Client: The target is an RNase H type-1 domain-containing protein from Acereae.

Target sequence: MADLKNCSIAWNPPAQEWIKLNVDGSRNPVLGTIAAGGVIRDHRKKWLSGFALNKGTDSVNEAEVWGIFEGLKLVWKEGHKKVVVESDSQNVVLLLTKTSSINHPLLSIIQACKDMIACDWSCHILHAYRETNRVDDGLACLGHSLDLGITIFKGPPSQIIGVLEDDFKGTSFARRVPIL

Starting nanobody, numbered sequentially along the chain like the target: QVQLVESGGGSVQAGGSLRLSCAASGSTNKIAAYGWFRQAPGKEREGVAALSIPYGTTYYANSVKGRFTVSLDNAKNTVYLQMNSLKPEDTALYYCAALLVFPDDYLNPEEYDYWGQGTQVTVSA

A model of the two together, with the target as the first chain:
Amino acid sequence: MADLKNCSIAWNPPAQEWIKLNVDGSRNPVLGTIAAGGVIRDHRKKWLSGFALNKGTDSVNEAEVWGIFEGLKLVWKEGHKKVVVESDSQNVVLLLTKTSSINHPLLSIIQACKDMIACDWSCHILHAYRETNRVDDGLACLGHSLDLGITIFKGPPSQIIGVLEDDFKGTSFARRVPIL
Amino acid sequence: QVQLVESGGGSVQAGGSLRLSCAASGSTNKIAAYGWFRQAPGKEREGVAALSIPYGTTYYANSVKGRFTVSLDNAKNTVYLQMNSLKPEDTALYYCAALLVFPDDYLNPEEYDYWGQGTQVTVSA
């Protein structure tokens, strides 16, 4: 049996002057719909804005990229100049941070995200473990039951209060990784 | 592009302190992290300390932990390395580096895109 170590992970706020945008996608296999959700919080762990996006019956592979695009537009509209974006999809993070693009039907929304990232601001994209991405997961799940398109939340909806409080308290999760 | 200029090196007796500075210019709003590296004669360049810009997280090599502190002055776009309790083993050419995409290892010199010219630190016994 390979030796393993426990790593304690939690959602962490960004540095002062930065905001953190957490984004997740969701697929409802019963309804055949896809949705996305995102939450914007500051260095004091304070909710600034959130959103849910109902995309209807579109491809699952587009949900998280669309969520990032809508989240970046919201951050920009609210006037933030320093943003770190977290996604639990390593594939999406790699697609958005690589210098070369793959010829693929999704290229147009990927390029739109890259264009937003390249604007005159401090914008960085990185991977987060799903255990620390639960507020935006909750918003993504909620998106399936909302009207088509984006819904903006000035305050947190009741469905995600519990996970939001967990993040605020610094609730951590054990994650076992191989010792190398 | 990004330009990095180090200063603050010099000679000091063991147990002394120095503060290195690294002034950044150019596309500094795109920097994800700064790192301090050092190279002694005949040795490979090694990571000393690093700072993640969006998170404010600091990283240190075990050999300097508790003695060195990395910090950033956003207004001046200047990153500092405060070096206390210096040892002769700390003698090296110290480099400032920056990167634009989050690395897997903040202390790995191969992750960094932009480098300064270096500043010499000499610690006498």
């Amino acid at each position: 049996m390979a030796d393993l170590k426990n790593c304690s992970i939690a959602w962490n706020p960004p540095a002062q002057e930065w905001i953190k945008l957490n984004v997740d996608g969701s697929r409802n296999p019963v309804l055949g719909t896809i949705a996305a959700g995102g939450v914007i919080r500051d260095h004091r762990k304070k909710w600034l804005s959130g959103f849910a996006l109902n995309k209807g019956t579109d491809s699952v592979n587009e949900a998280e990229v669309w969520g990032i695009f809508e989240g970046l537009k919201l951050v920009w509209k609210e006037g933030h100049k320093k943003v770190v974006v977290e996604s639990d999809s390593q594939n999406v993070v790699l697609l958005l941070t690589k210098t070369s693009s793959i010829n693929h039907p999704l290229l147009s929304i990927i390029q739109a995200c890259k264009d937003m990232i390249a604007c005159d601001w401090s914008c960085h994209i990185l991977h987060a473990y799903r255990e620390t991405n639960r507020v935006d997961d909750g918003l993504a799940c909620l998106g399936h039951s909302l009207d088509l398109g984006i819904t903006i939340f000035k305050g947190p909806p009741s469905q995600i209060i519990g996970v939001l409080e967990d993040d605020f308290k610094g609730t951590s999760f054990a994650r076992r990784v191989p010792i190398l | 592009q990004v330009q990095l200029v180090e200063s603050g090196g010099g000679s000091v007796q063991a147990g002394g302190s120095l503060r290195l500075s690294c002034a950044a210019s150019g596309s500094t709003n795109k920097i994800a992290a700064y790192g301090w590296f050092r190279q002694a004669p005949g040795k490979e360049r090694e990571g000393v300390a690093a700072l993640s810009i969006p998170y404010g997280t600091t990283y240190y090599a075990n050999s300097v932990k508790g003695r060195f502190t990395v910090s950033l002055d956003n207004a001046k776009n200047t990153v500092y390395l405060q070096m206390n309790s210096l040892k002769p083993e700390d003698t090296a050419l110290y480099y400032c580096a920056a990167l634009l995409v989050f690395p897997d290892d903040y202390l790995n010199p191969e992750e960094y895109d932009y480098w300064g010219q270096g500043t010499q630190v000499t610690v006498s016994a």

Consultant: All the structures and binding outcomes here are computed predictions, not measurements.

Client: The first step combines Y55S and F102W in the binder. What do those residues touch?

Consultant: Tyr55, in CDR2, rests against the target's Lys20, Val84 and Leu126 and hydrogen-bonds to Glu86. Phe102, in CDR3, lies on the target's Val84, His124 and Leu126. The pair ranks far worse and has no reliable modelled pose, so we keep the starting design. Serine probably leaves a gap and tryptophan may crowd the surface, but their effects can't be separated.

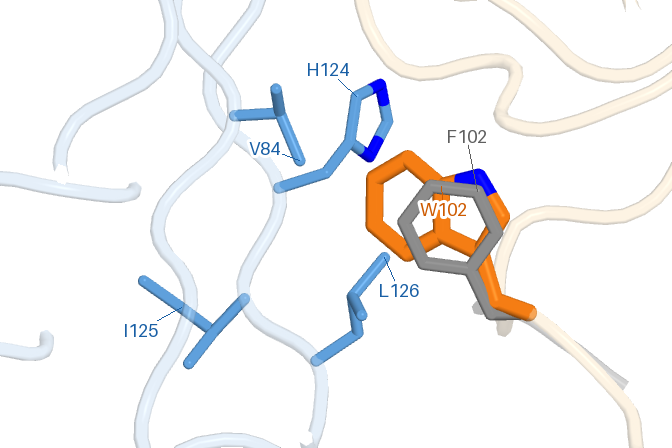
F102W laid onto the earlier pose near target Val84, His124 and Leu126, with the old side chain gray, the new one orange and target residues blue. Throughout, dashed lines are the polar contacts of just the one model drawn; the discussion ignores those that don't recur across predictions.

Client: What about N29D?

Consultant: Asn29, in CDR1, hydrogen-bonds to the target's Asp120 and, through the backbone, to Ser122. Predicted binding is far weaker, and the model finds no convincing placement. Aspartate keeps the shape but loses the amide's hydrogen-bond donor, and its negative charge probably repels Asp120.

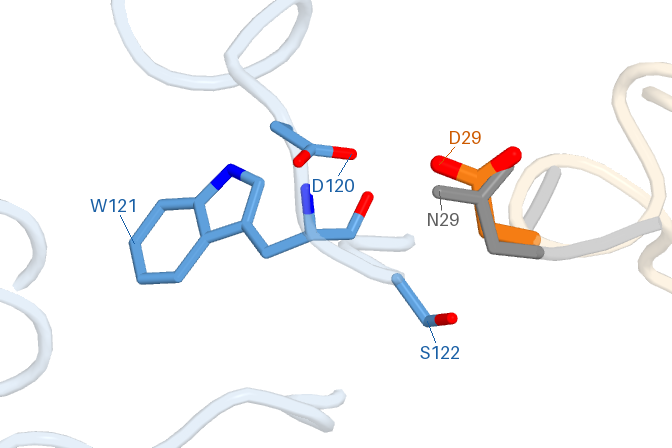
N29D beside target Asp120, Trp121 and Ser122.

Client: And V101K with Y106L, both in CDR3?

Consultant: Val101 only grazes the target's Thr97, and Tyr106 makes no consistent contact. This variant ranks better, so both mutations enter the working design. Lys101 brushes Thr97 and Lys98, Leu106 stays clear of the target, and the binder's Phe102 loses its contact with His124. These contacts don't explain the gain, and neither mutation can be credited alone.

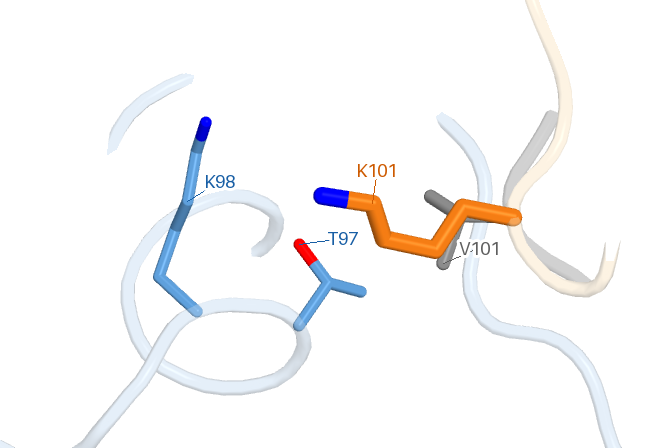
V101K near target Thr97 and Lys98.

Client: How does F102V compare with that?

Consultant: In the working design, Phe102 sits against the target's Leu126. The mutation is expected to enhance affinity, and it is carried forward. Valine keeps the Leu126 contact, which suggests that a compact hydrophobic side chain is enough here and may fit more easily than a ring.

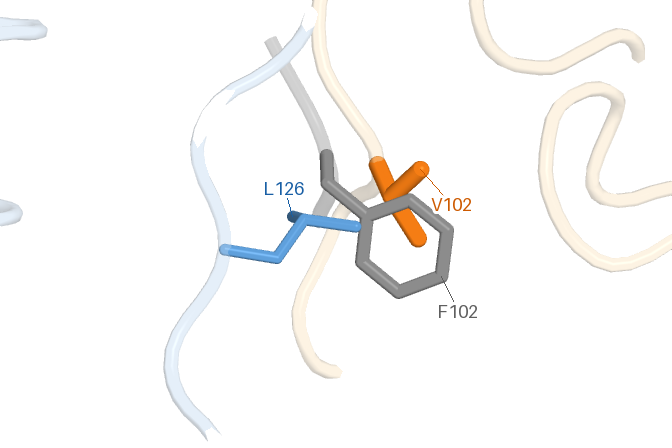
F102V next to target Leu126.

Client: What happens with A32L and P54W together?

Consultant: Ala32, in CDR1, touches the target's His124. Pro54, in CDR2, nestles against Trp18, Val84 and His124, and its backbone hydrogen-bonds to that of the target's Ala15. The pair is far inferior by the score, with no dependable pose. Both replacements add bulk around His124, so crowding is plausible, though either could be responsible.

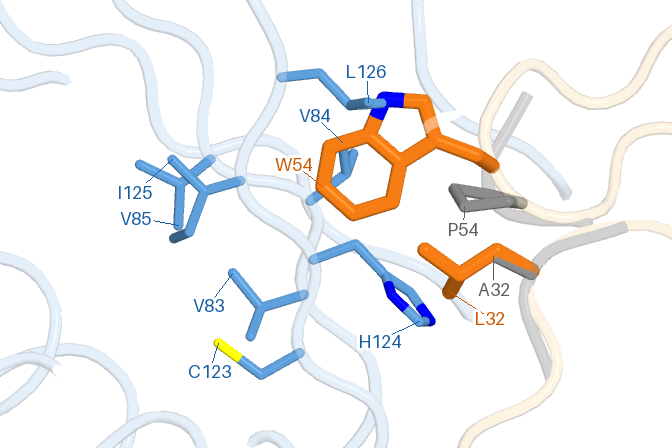
P54W and A32L laid onto the earlier pose near target Val84, His124 and Leu126.

Client: What does Y55F do?

Consultant: It removes just the hydroxyl that bonds to the target's Glu86, leaving the ring that lies on Lys20, Val84 and Leu126. The variant is predicted to bind far more weakly, so tyrosine stays. Phenylalanine retains all three packing partners but loses the hydrogen bond. That points to the hydroxyl as important, probably because it satisfies a carboxylate right beside a nonpolar patch.

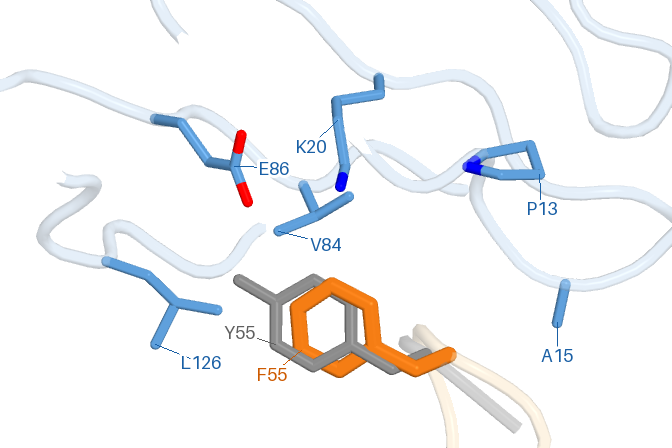
Y55F among target Lys20, Val84, Glu86 and Leu126.

Client: And L100T, in CDR3?

Consultant: Leu100 makes only glancing contact with the target's His124. The ranking is essentially unchanged, and the working design keeps leucine. Threonine touches His124 just as lightly, so this side chain seems to contribute little to the interface.

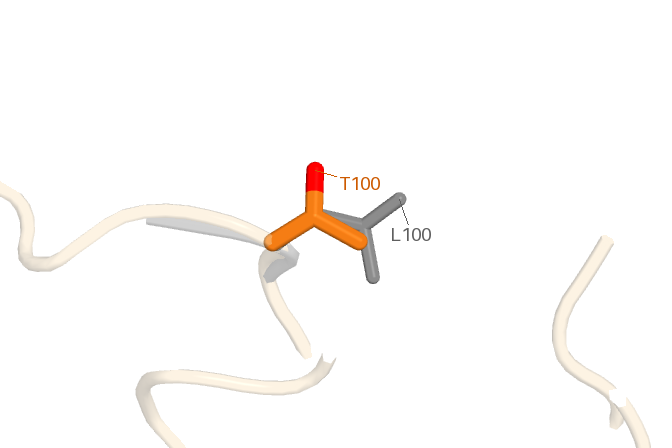
L100T, with no target residue close enough to be drawn.

Client: How about N29S?

Consultant: Asn29 still has its hydrogen bonds to the target's Asp120 and Ser122. This step ranks worse and is set aside. Serine preserves the backbone bond to Ser122 but loses the bond to Asp120, probably because it is too short. It adds no negative charge, which may be why it costs less than aspartate did.

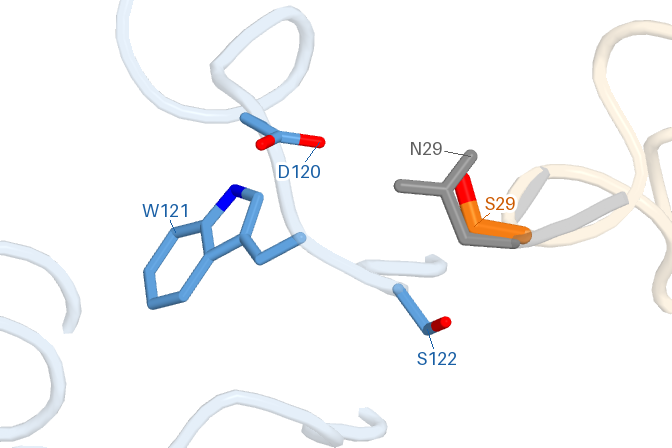
N29S beside target Asp120, Trp121 and Ser122.

Client: What is the prediction for I53F?

Consultant: Ile53, in CDR2, leans on the target's Trp18. The mutation is expected to reduce affinity sharply, so isoleucine remains. Phenylalanine also meets Trp18, so the contacts alone don't account for the drop. The branched aliphatic shape may simply fit better than a larger, flat ring.

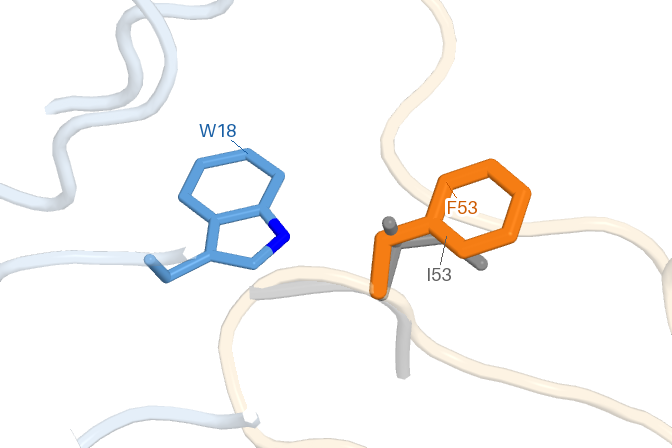
I53F against target Trp18.

Client: And D104F?

Consultant: Asp104, in CDR3, just skims Leu180 at the target's C-terminus. Predicted binding is weaker, and the mutation is dropped. Phenylalanine does settle against Leu180, but an added contact need not be a net gain. A chain end may offer little support, or aspartate may suit the binder's loop better.

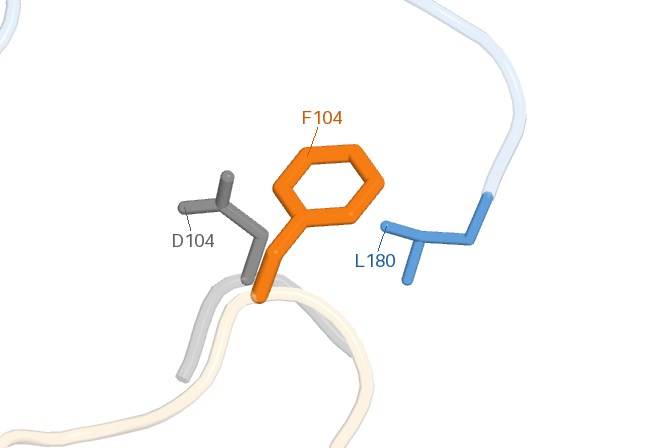
D104F near target Leu180.

Client: What does S52N change?

Consultant: Ser52, in CDR2, has no lasting contact with the target. The variant is superior by the score and becomes the working design. Asn52 makes no lasting contact either, so any explanation is indirect. It might steady the loop that presents the binder's Ile53, Pro54 and Tyr55.

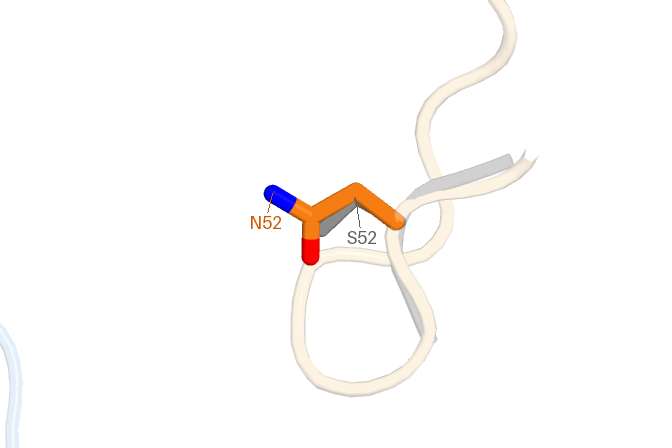
S52N, with no target residue near enough to be shown.

Client: How does Y55F fare with Asn52 in place?

Consultant: Tyr55 still lies on the target's Lys20, Val84 and Leu126 and bonds to Glu86. The mutation ranks worse, though less drastically than before, and tyrosine is retained. Again the packing survives while the hydrogen bond disappears. The same direction in two backgrounds strengthens the case for the hydroxyl.

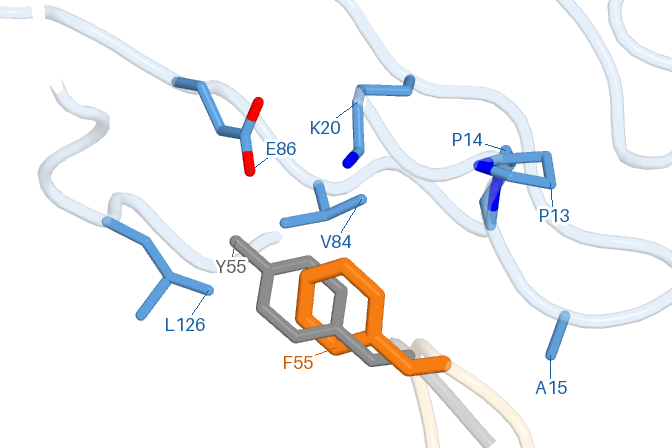
Y55F with target Lys20, Val84, Glu86 and Leu126 around it.

Client: What about A32N with P54L?

Consultant: Ala32 touches the target's His124, while Pro54 contacts Trp18, Val84 and His124 and makes the backbone bond to Ala15. This pair is predicted to bind far more weakly and yields no trustworthy pose, so neither is kept. Leucine is hydrophobic but lacks proline's backbone constraint, and asparagine is larger and more polar than alanine. Either could upset a close fit.

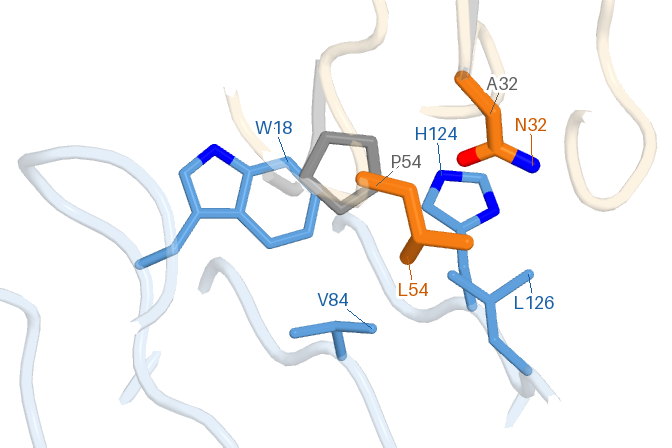
P54L and A32N laid onto the earlier pose by target Trp18, Val84, His124 and Leu126.

Client: And I31V with P54E?

Consultant: Ile31, in CDR1, now only brushes the target's His124, and Pro54 holds the same contacts as before. The variant ranks far worse, with no credible placement, and is discarded. Putting a charge against Trp18 and Val84 seems more disruptive than trimming isoleucine. Every variant that replaces Pro54 loses its pose, although each carries a second mutation.

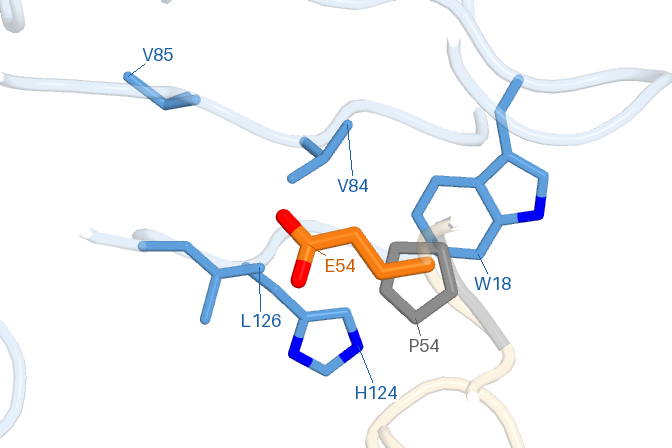
P54E laid onto the earlier pose near target Trp18, Val84, His124 and Leu126.

Client: What comes of N29R with K30Y?

Consultant: Asn29 bonds to the target's Asp120 and Ser122. Lys30, its CDR1 neighbor, hydrogen-bonds to the backbone of the target's Ile117, Cys119 and Trp121. The combination is inferior by the score, so the working design stands. Arg29 forms a salt bridge with Asp120, lies against it and Trp121, and keeps the Ser122 backbone bond. Tyr30 bonds to the backbone of Ala118 and Cys119, losing Ile117 and Trp121. Lysine's charged amine probably suits those carbonyls at the helix end better than a hydroxyl, but arginine's own effect is unknown.

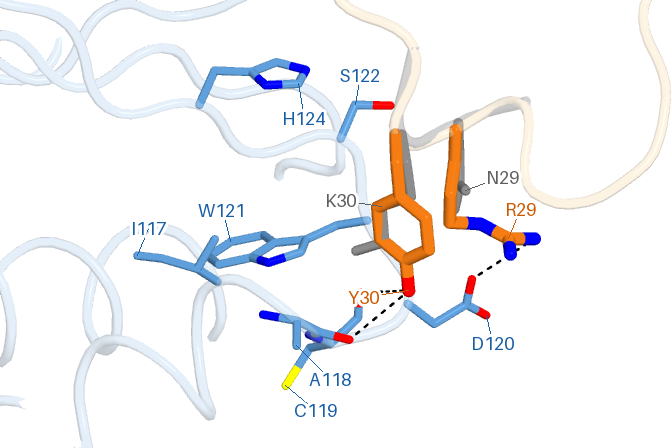
K30Y and N29R beside target Ile117, Ala118, Cys119, Asp120, Trp121 and Ser122.

Client: Which design comes out best overall?

Consultant: The one carrying S52N, V101K, F102V and Y106L. It ranks far better than the start, and its interface is predicted with confidence.

Final sequence: QVQLVESGGGSVQAGGSLRLSCAASGSTNKIAAYGWFRQAPGKEREGVAALNIPYGTTYYANSVKGRFTVSLDNAKNTVYLQMNSLKPEDTALYYCAALLKVPDDLLNPEEYDYWGQGTQVTVSA

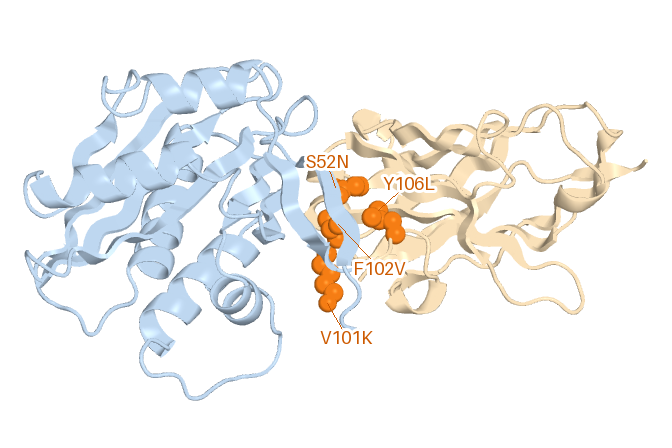
The whole final complex, with the target pale blue, the binder pale orange and side chains that differ from the start as orange spheres.

Client: So what does this target want from a binder?

Consultant: The predictions favor keeping the CDR1 and CDR2 contacts. In CDR1, that means a neutral amide at 29 to reach the target's Asp120, lysine at 30 for the backbone of Ile117, Cys119 and Trp121, and probably a small residue at 32 against His124. In CDR2, they favor isoleucine at 53 on Trp18, apparently proline at 54 against Trp18, Val84 and His124, and tyrosine at 55, which both covers Val84 and Leu126 and bonds to Glu86. A compact hydrophobic residue at 102 serves Leu126.

They argue against an acid or a shortened side chain at 29, phenylalanine at 53 or 104, losing the hydroxyl at 55, and enlarging 32 and 54 together. The predicted gains come from CDR3 and from position 52, so the edges of the interface and the residues supporting it look like the best places to vary.